# Reading a minibinder interface on an IrrE N-terminal-like domain

The target is an IrrE N-terminal-like domain-containing protein, and its sequence may represent just one domain.

Target sequence: MILLSHYEELLTKNEHIKIKDTHSLPNGYSGFYKDGVILIDKNLSERRKAEVLYEELAHHKLTYGNILDQSKDINRKFENYARRYGYEAALPLRIIMEAHNYGVSNLYELAEYVQLSEKYIAEILKHYKNKYGIGTNYGEYLITFDPLRVFKYKEI

The binder was a 66-residue miniprotein with three strands and a helix.

Starting sequence: MKRSIEADRFRRSGDETITVRLGGTPVSMIRNAGDDDDDLSLAEVIRRLSRIVDEVLAEFDAEENQ

Modelled complex:
């Protein structure tokens, strides 16, 4: 039984960052980042809030931690880095391996295991496919990304 | 008074990420791709959201000075 949603756990882990969910965002806006403050649309599902928060946390980290290195940043490069950083934070390869070992066998079960939407996981897997191609090694495992599969190398 | 804001937009299925630079500082937002804010310009959206941010910052400053 899960006591906290993924979003609530993420808030707890980031309690030193100024994060507020609110009904006051203009219609159609899910998240906003400015000046070290993250705003989240309170009307979103808990899973969607977590997804938006991962992206805004990536914006915060890239802006707040290395502002001097970004003096010549192109907005496109900034958003691409933030998006990729947030994807890998939301679904690290370690968690993919752990879900497999727990017995997760399909996308629905993975979404339930990690408390993220299937659509968002599909975006993350597309990112990993672009980064690693067919697959990548993780310890004793091979993880592939189209389709997502986890194989343990046999001992020789 | 009218403000023109140049923004870069990154469309994905289901949402759009918008990045704007205000005085060299990036500001970013996530918008649902299927929704319209028919009566609000991007500049007006940013102004309203910035006001909320300023209120949040003021709340944190007041708590620190207790």
């Amino acid at each position: 039984m899960i006591l906290l949603s993924h979003y609530e756990e993420l808030l707890t882990k980031n309690e030193h960052i100024k994060i507020k969910d609110t009904h006051s965002l203009p219609n159609g806006y899910s998240g906003f980042y400015k000046d070290g403050v993250i705003l989240i649309d309170k009307n979103l599902s808990e899973r969607r809030k977590a997804e938006v928060l991962y992206e805004e946390l990536a914006h915060h980290k890239l802006t707040y931690g290395n502002i001097l290195d970004q003096s010549k940043d192109i907005n496109r490069k900034f958003e691409n880095y933030a998006r990729r950083y947030g994807y890998e934070a939301a679904l690290p390869l370690r968690i993919i391996m752990e879900a497999h070992n727990y017995g997760v066998s399909n996308l629905y079960e993975l979404a339930e295991y990690v408390q993220l939407s299937e659509k968002y996981i599909a975006e993350i897997l597309k990112h990993y496919k672009n980064k690693y191609g067919i697959g990548t090694n993780y310890g004793e495992y091979l993880i592939t990304f189209d389709p997502l599969r986890v194989f343990k190398y046999k001992e020789i | 008074m009218k403000r023109s804001i140049e923004a870069d937009r990154f469309r994905r299925s289901g949402d759009e990420t918008i990045t704007v630079r205000l005085g060299g500082t990036p500001v970013s937002m996530i918008r649902n791709a299927g929704d319209d804010d028919d009566d609000l310009s991007l500049a007006e959206v940013i102004r309203r959201l910035s006001r909320i941010v300023d209120e949040v910052l003021a709340e944190f400053d007041a708590e620190e000075n207790q």

The site spanned the target's strand around S30–K34, nearby loops, and helices bearing E55, E56, H59 and E79. The binder's third strand paired with that target strand, its first two strands met the target helices, and its helix lay across target F32, V37 and L39.

Nothing here was made or tested, so structures and binding effects alike are predictions. Each round was compared with the working design, the best up to that point.

## 1. F10D/L42N/V56H

Binder F10 packed on target R76 and E79, L42 grazed target Y29, and V56 lay against target K20 and V37. The trio was predicted to be strongly deleterious, with no reliable binding pose. Three hydrophobic side chains had turned polar, and D10 may have repelled target E79.

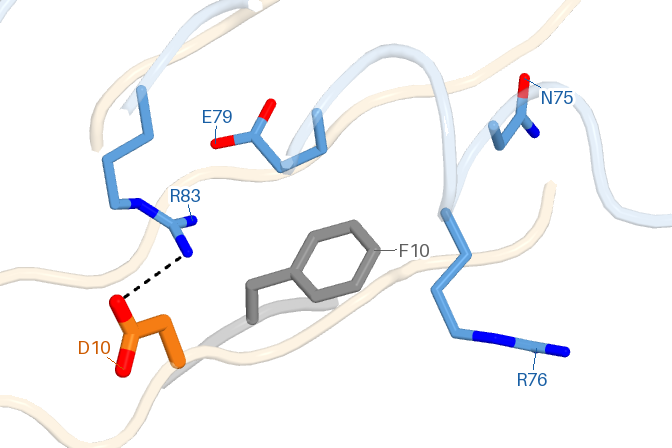
F10D near target R76 and E79, with the old side chain in gray, the new in orange and target residues in blue. Dashes in these pictures mark polar contacts in a single prediction; the description keeps to bonds found in a majority of the models.

## 2. R21F/S28H

Binder R21 hydrogen-bonded to target N75, while S28 bonded to target H59 and paired with the backbone of target Y33. The predicted effect was positive, giving a new working design. F21 packed on target D69 and N75. H28 kept its predecessor's bonds and reached target E55 and E56, hydrogen-bonding to the latter. Histidine can both fill space and donate a hydrogen bond, which plausibly suited this acidic spot, though neither swap was tried alone.

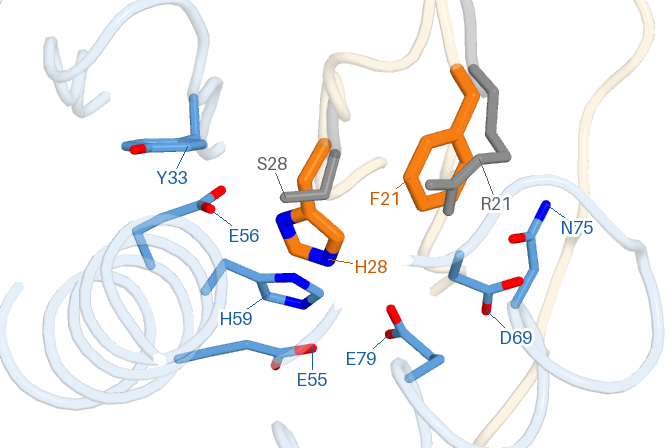
S28H and R21F with target E55, E56, H59, D69 and N75.

## 3. D8E/I30F/F60M

Binder D8 had begun hydrogen-bonded to target N75, I30 nestled against target S30, V52, E55 and E56, and F60 touched target K18. The predicted effect was strongly negative, and no dependable pose emerged. A rigid ring at position 30 may have crowded the paired strands.

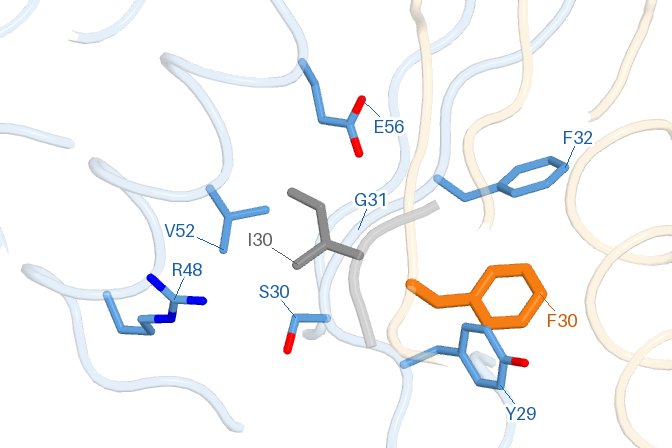
I30F, laid onto the earlier design's pose, near target S30, V52 and E56.

## 4. M29H/E59M

Binder M29 rested on target Y29 and F32, and E59 formed a salt bridge with target K20. This pair was predicted to be strongly deleterious, leaving the placement uncertain. Polar histidine may have been a poor substitute for methionine against two aromatic rings.

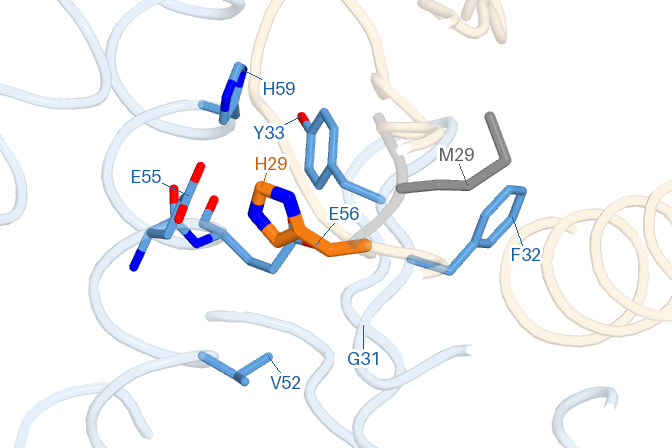
M29H, laid onto the earlier design's pose, near target G31, F32 and Y33.

## 5. D15W/P26S/F60W

Binder D15 formed a salt bridge with target R48, P26 touched target T63, and F60 met target K18. The swaps were predicted to be neutral and were not kept. W15 spread over target R48, E51, V52 and Y120, W60 added target I17, and S26 made only glancing contacts. New packing perhaps offset the lost salt bridge.

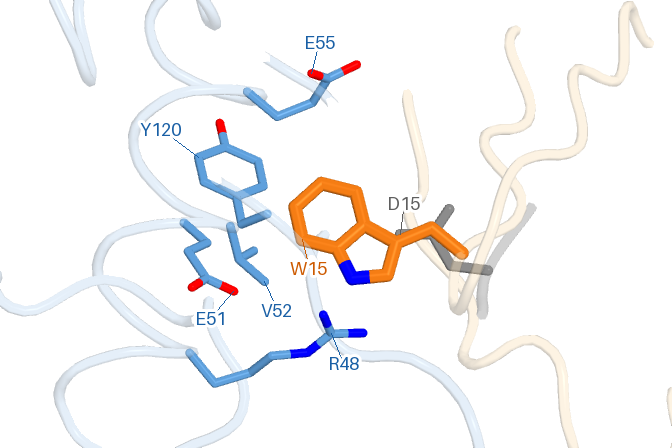
D15W with target R48, E51, V52 and Y120.

## 6. P26Y/L57R/E63D

Binder P26 lay on target T63, L57 packed on target K18 and V37, and E63 had no lasting contact. Predicted to be beneficial, this set became the working design. Y26 covered target Y33, H59, T63 and F78 and hydrogen-bonded to H59. R57 gained a salt bridge to target D35, and binder D61 gained one to target K18, while D63 stayed free. Either the aromatic packing or the new charge pairs could have helped.

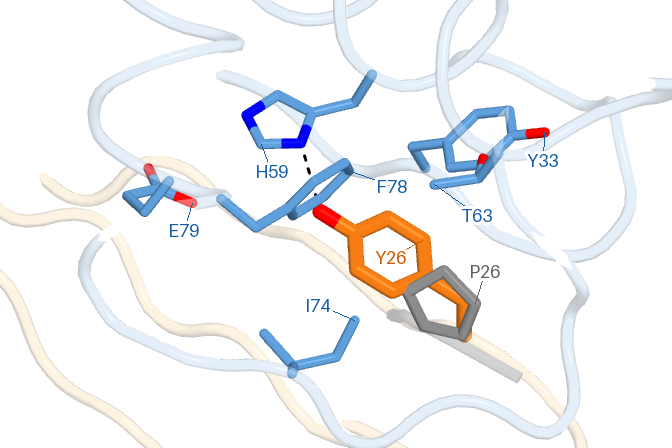
P26Y with target Y33, H59, T63 and F78.

## 7. F10L/F21W/Y26E

Binder F10 packed on target R76 and E79, F21 now on target Q70 and K72, and Y26 on the patch around target H59. The predicted effect was negligible, and the working design stood. L10 made little contact, but W21 reached target L68, N75 and F78. E26 hydrogen-bonded to target H59 and T63, although it sat near the like-charged target E79. Gains and losses may have cancelled.

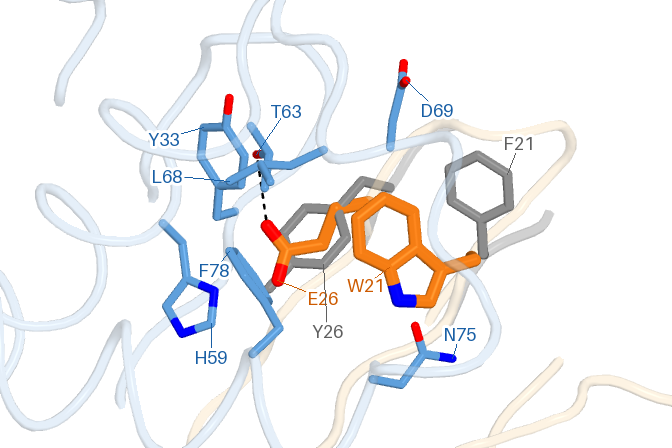
Y26E and F21W with target H59, T63, L68, N75 and F78.

## 8. M29F/S50Y/E59Q

Binder M29 contacted target Y29 and F32, S50 touched target K34, and E59 paired with target K20. Here the predicted effect was strongly negative. F29 kept the same partners, Y50 added target F32, and Q59 lost the salt bridge. Binder Y26 also lost its packing on target Y33 and its bond to target H59. Two new rings beside target F32 may have displaced the strand, though the contacts do not settle the cause.

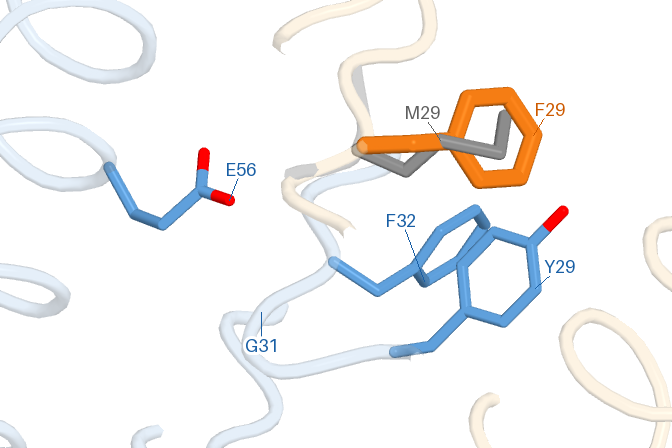
M29F with target Y29 and F32.

## 9. V56F/R57V/F60Q

Binder V56 packed on target K20 and V37, R57 bridged to target D35, and F60 lay on target K18. The combination was predicted to be neutral and was set aside. F56 extended to target K18 and I19, while V57 and Q60 only brushed the surface and binder D61 lost its salt bridge. The larger ring may have compensated.

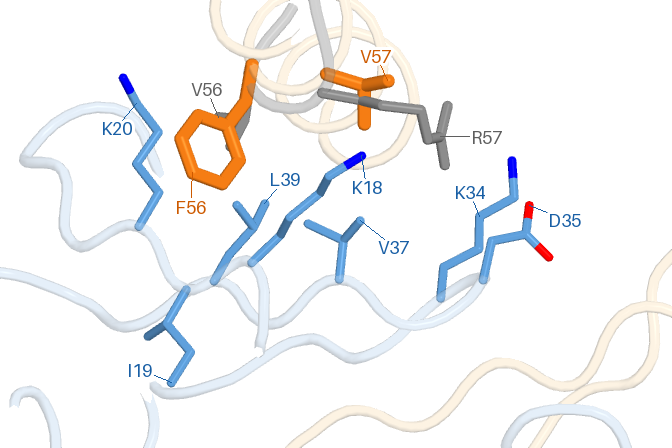
V56F and R57V with target K18, I19, K20, D35 and V37.

## 10. D8I/F21M/V27M

Binder D8 by now only skimmed target N75, F21 touched target Q70 and K72, and V27 lay on target F32 and K34. The predicted effect was positive, and all three swaps were carried forward. I8 packed on target N75, M27 kept valine's partners, and M21 had no persistent contact. Binder S50 gained a hydrogen bond to target K34. Better nonpolar fit at 8 or 27 is a possible explanation.

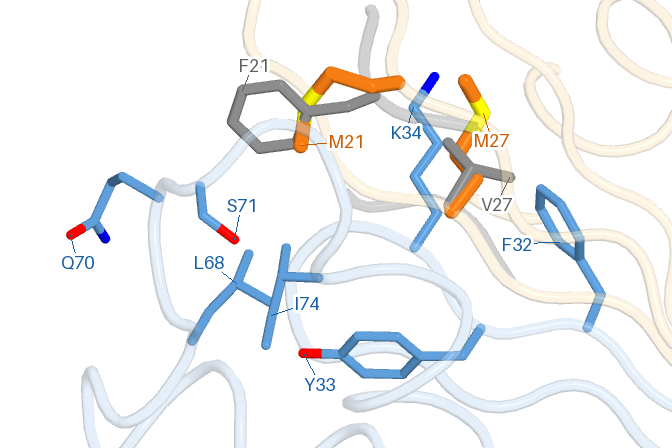
F21M and V27M with target F32, K34 and Q70.

## 11. R12D/M27Q/R48Y

Binder R12 bridged to target E55 despite lying near target R48 and R83. Binder M27 packed on target F32 and K34, and binder R48 grazed target P26. These swaps were predicted to be deleterious. D12 paired with target R83 but approached target E123, Q27 kept the same neighbors, and Y48 contacted target S24 and P26. A polar amide against target F32, or the new repulsion, may have outweighed the added contacts.

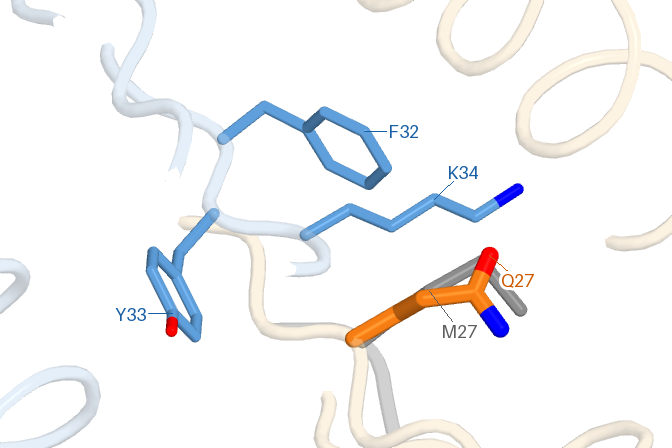
M27Q with target F32, Y33 and K34.

## 12. I30M/D36P

Binder I30 packed against target S30, V52, E55 and E56, while D36 brushed target N27. The pair was predicted to be neutral and was not adopted. M30 preserved the backbone pairing and the packing on target V52 and E55, and P36 made no regular contact. Methionine's flexibility probably let it fit.

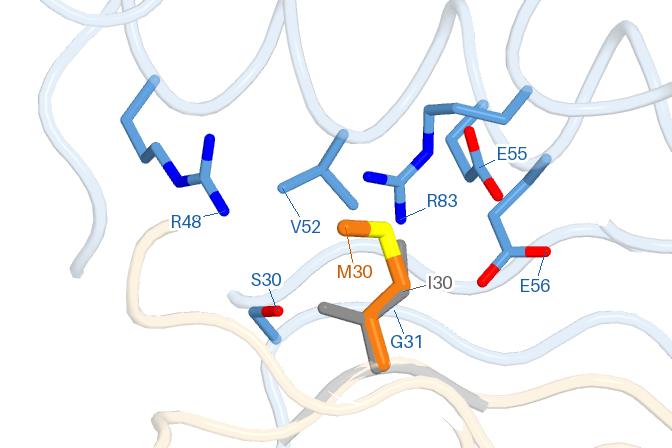
I30M with target S30, G31, V52 and E55.

## 13. T19Y/L49M/S50W

Binder T19 hydrogen-bonded to target E79, L49 packed on target P26 and F32, and S50 bonded to target K34. With a neutral prediction, the working design stayed. Y19 kept its bond and added target H59, I74 and F78, M49 added target Y29, and W50 packed on target K34 without the bond. Small losses elsewhere may have balanced this. Bulk at 50 was evidently tolerable here, which casts suspicion on M29F in round 8.

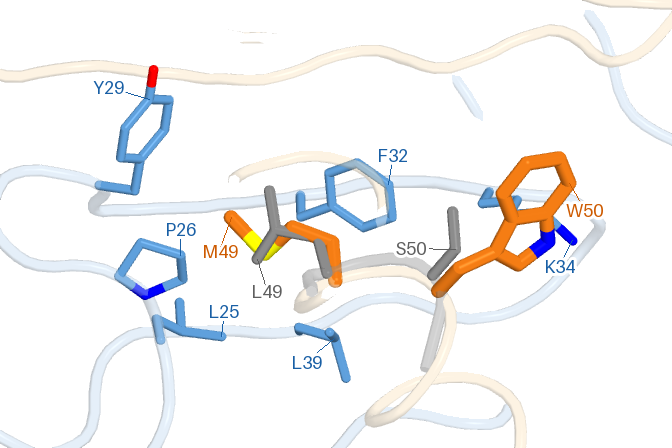
L49M and S50W with target P26, Y29, F32 and K34.

## 14. S13F/V45Y/L49R

Binder S13 made a backbone hydrogen bond to target K119, V45 touched target Y29, and L49 sat on target P26 and F32. The set was predicted to be strongly deleterious, with no credible pose. Burying arginine's charge in a nonpolar patch was a likely cost, though either new ring could also have interfered.

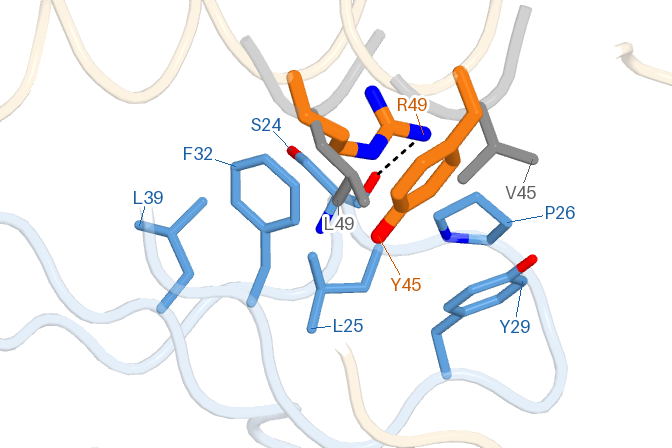
L49R and V45Y near target P26, Y29 and F32.

## 15. R31I/E59L

Binder R31 packed on target Y29, and E59 formed its salt bridge with target K20. The predicted effect was neutral, so neither swap was retained. I31 still packed on target Y29, while L59 lost contact. That salt bridge thus seemed dispensable, pointing again toward position 29 in rounds 4 and 8.

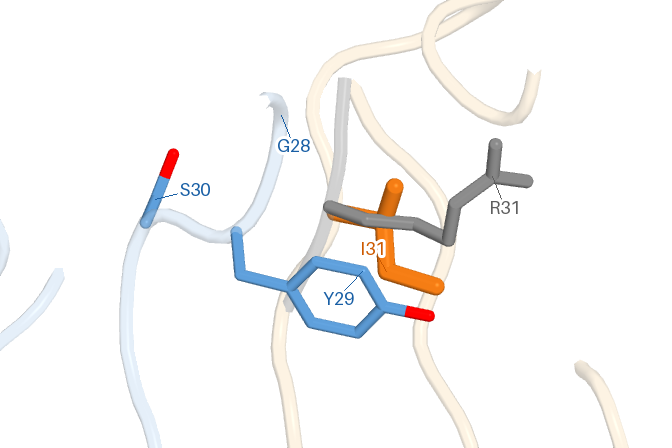
R31I with target G28, Y29 and S30.

## 16. H28F/I30L/V53Y

Binder H28 hydrogen-bonded to target E56, H59 and E79, I30 packed beside target V52, and V53 rested on target F32, V37 and L39. The predicted effect was strongly negative, and the binder could not be placed reliably. Phenylalanine cannot make histidine's side-chain bonds, and the altered shapes at 30 and 53 may have fitted poorly.

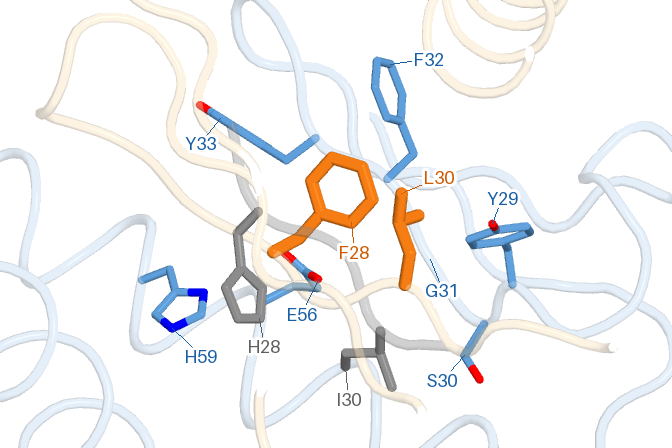
H28F and I30L near target S30, G31, E56 and H59.

## 17. H28K/I30V/D61N

Binder H28 and I30 lay against target E55 and E56, and D61 bridged to target K18. This trio was predicted to be strongly deleterious and yielded no trustworthy pose. Positive charge alone may not have replaced histidine's geometry, and the smaller valine may have left a gap.

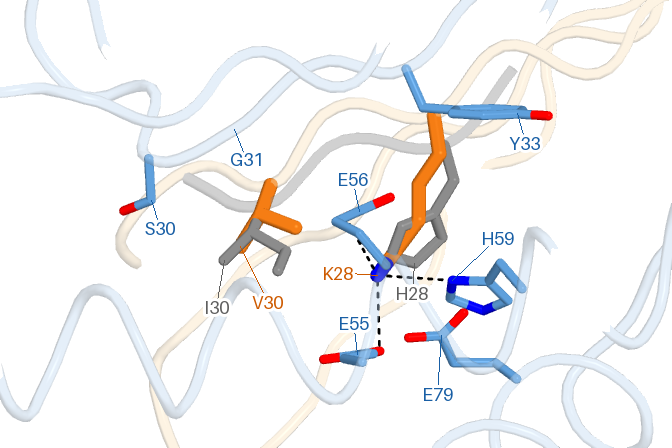
H28K and I30V near target E55, E56, H59 and E79.

## 18. T25Q/D38V

Binder T25 packed on target K34, and D38 skimmed target N27. The swaps were predicted to be neutral and were dropped. Q25 loosened its contact while V38 packed on target N27, apparently an even trade at the rim.

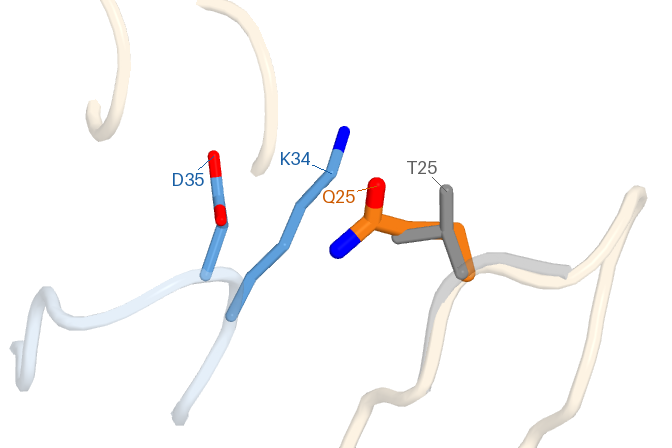
T25Q with target K34 and D35.

## What this target wants

The best design came from round 10. It carried D8I/R21M/P26Y/V27M/S28H/L57R/E63D and was predicted to be far better than the start, with a confidently modelled interface.

Final sequence: MKRSIEAIRFRRSGDETITVMLGGTYMHMIRNAGDDDDDLSLAEVIRRLSRIVDEVRAEFDADENQ

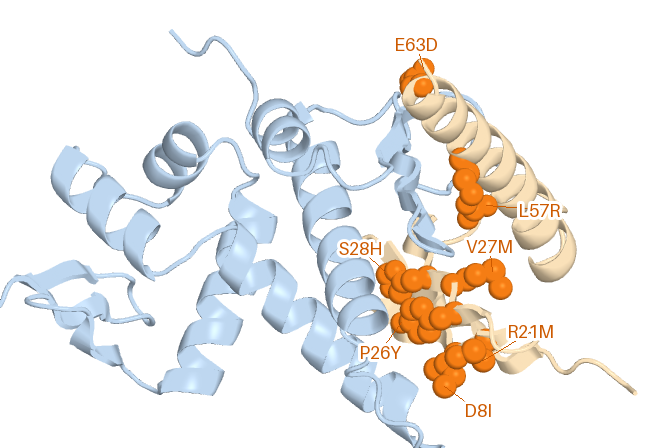
The final complex, with the target in pale blue, the binder in pale orange and side chains that differ from the start as orange spheres.

Because swaps always came in groups, single-position lessons remain inferences. The predictions favor a binder strand that pairs with the backbone of target G28–Y33. Along it, they favor histidine at 28 among target E56, H59 and E79, methionine at 27 and 29 against target F32, and isoleucine or methionine at 30 beside target V52. Tyrosine at 26 suited the patch around target H59, though glutamate was tolerated alongside other swaps.

On the binder helix, the predictions favor nonpolar side chains at 49, 53 and 56, covering target P26, F32, V37 and L39. Binder positions 21, 31, 59 and 60 looked more permissive, and the peripheral salt bridges seemed replaceable.

The predictions argue against rings at binder 29 or 30, phenylalanine or lysine at 28, and polar or charged side chains at 10, 27, 49 or 56. Extra contacts alone did not reliably improve predicted binding.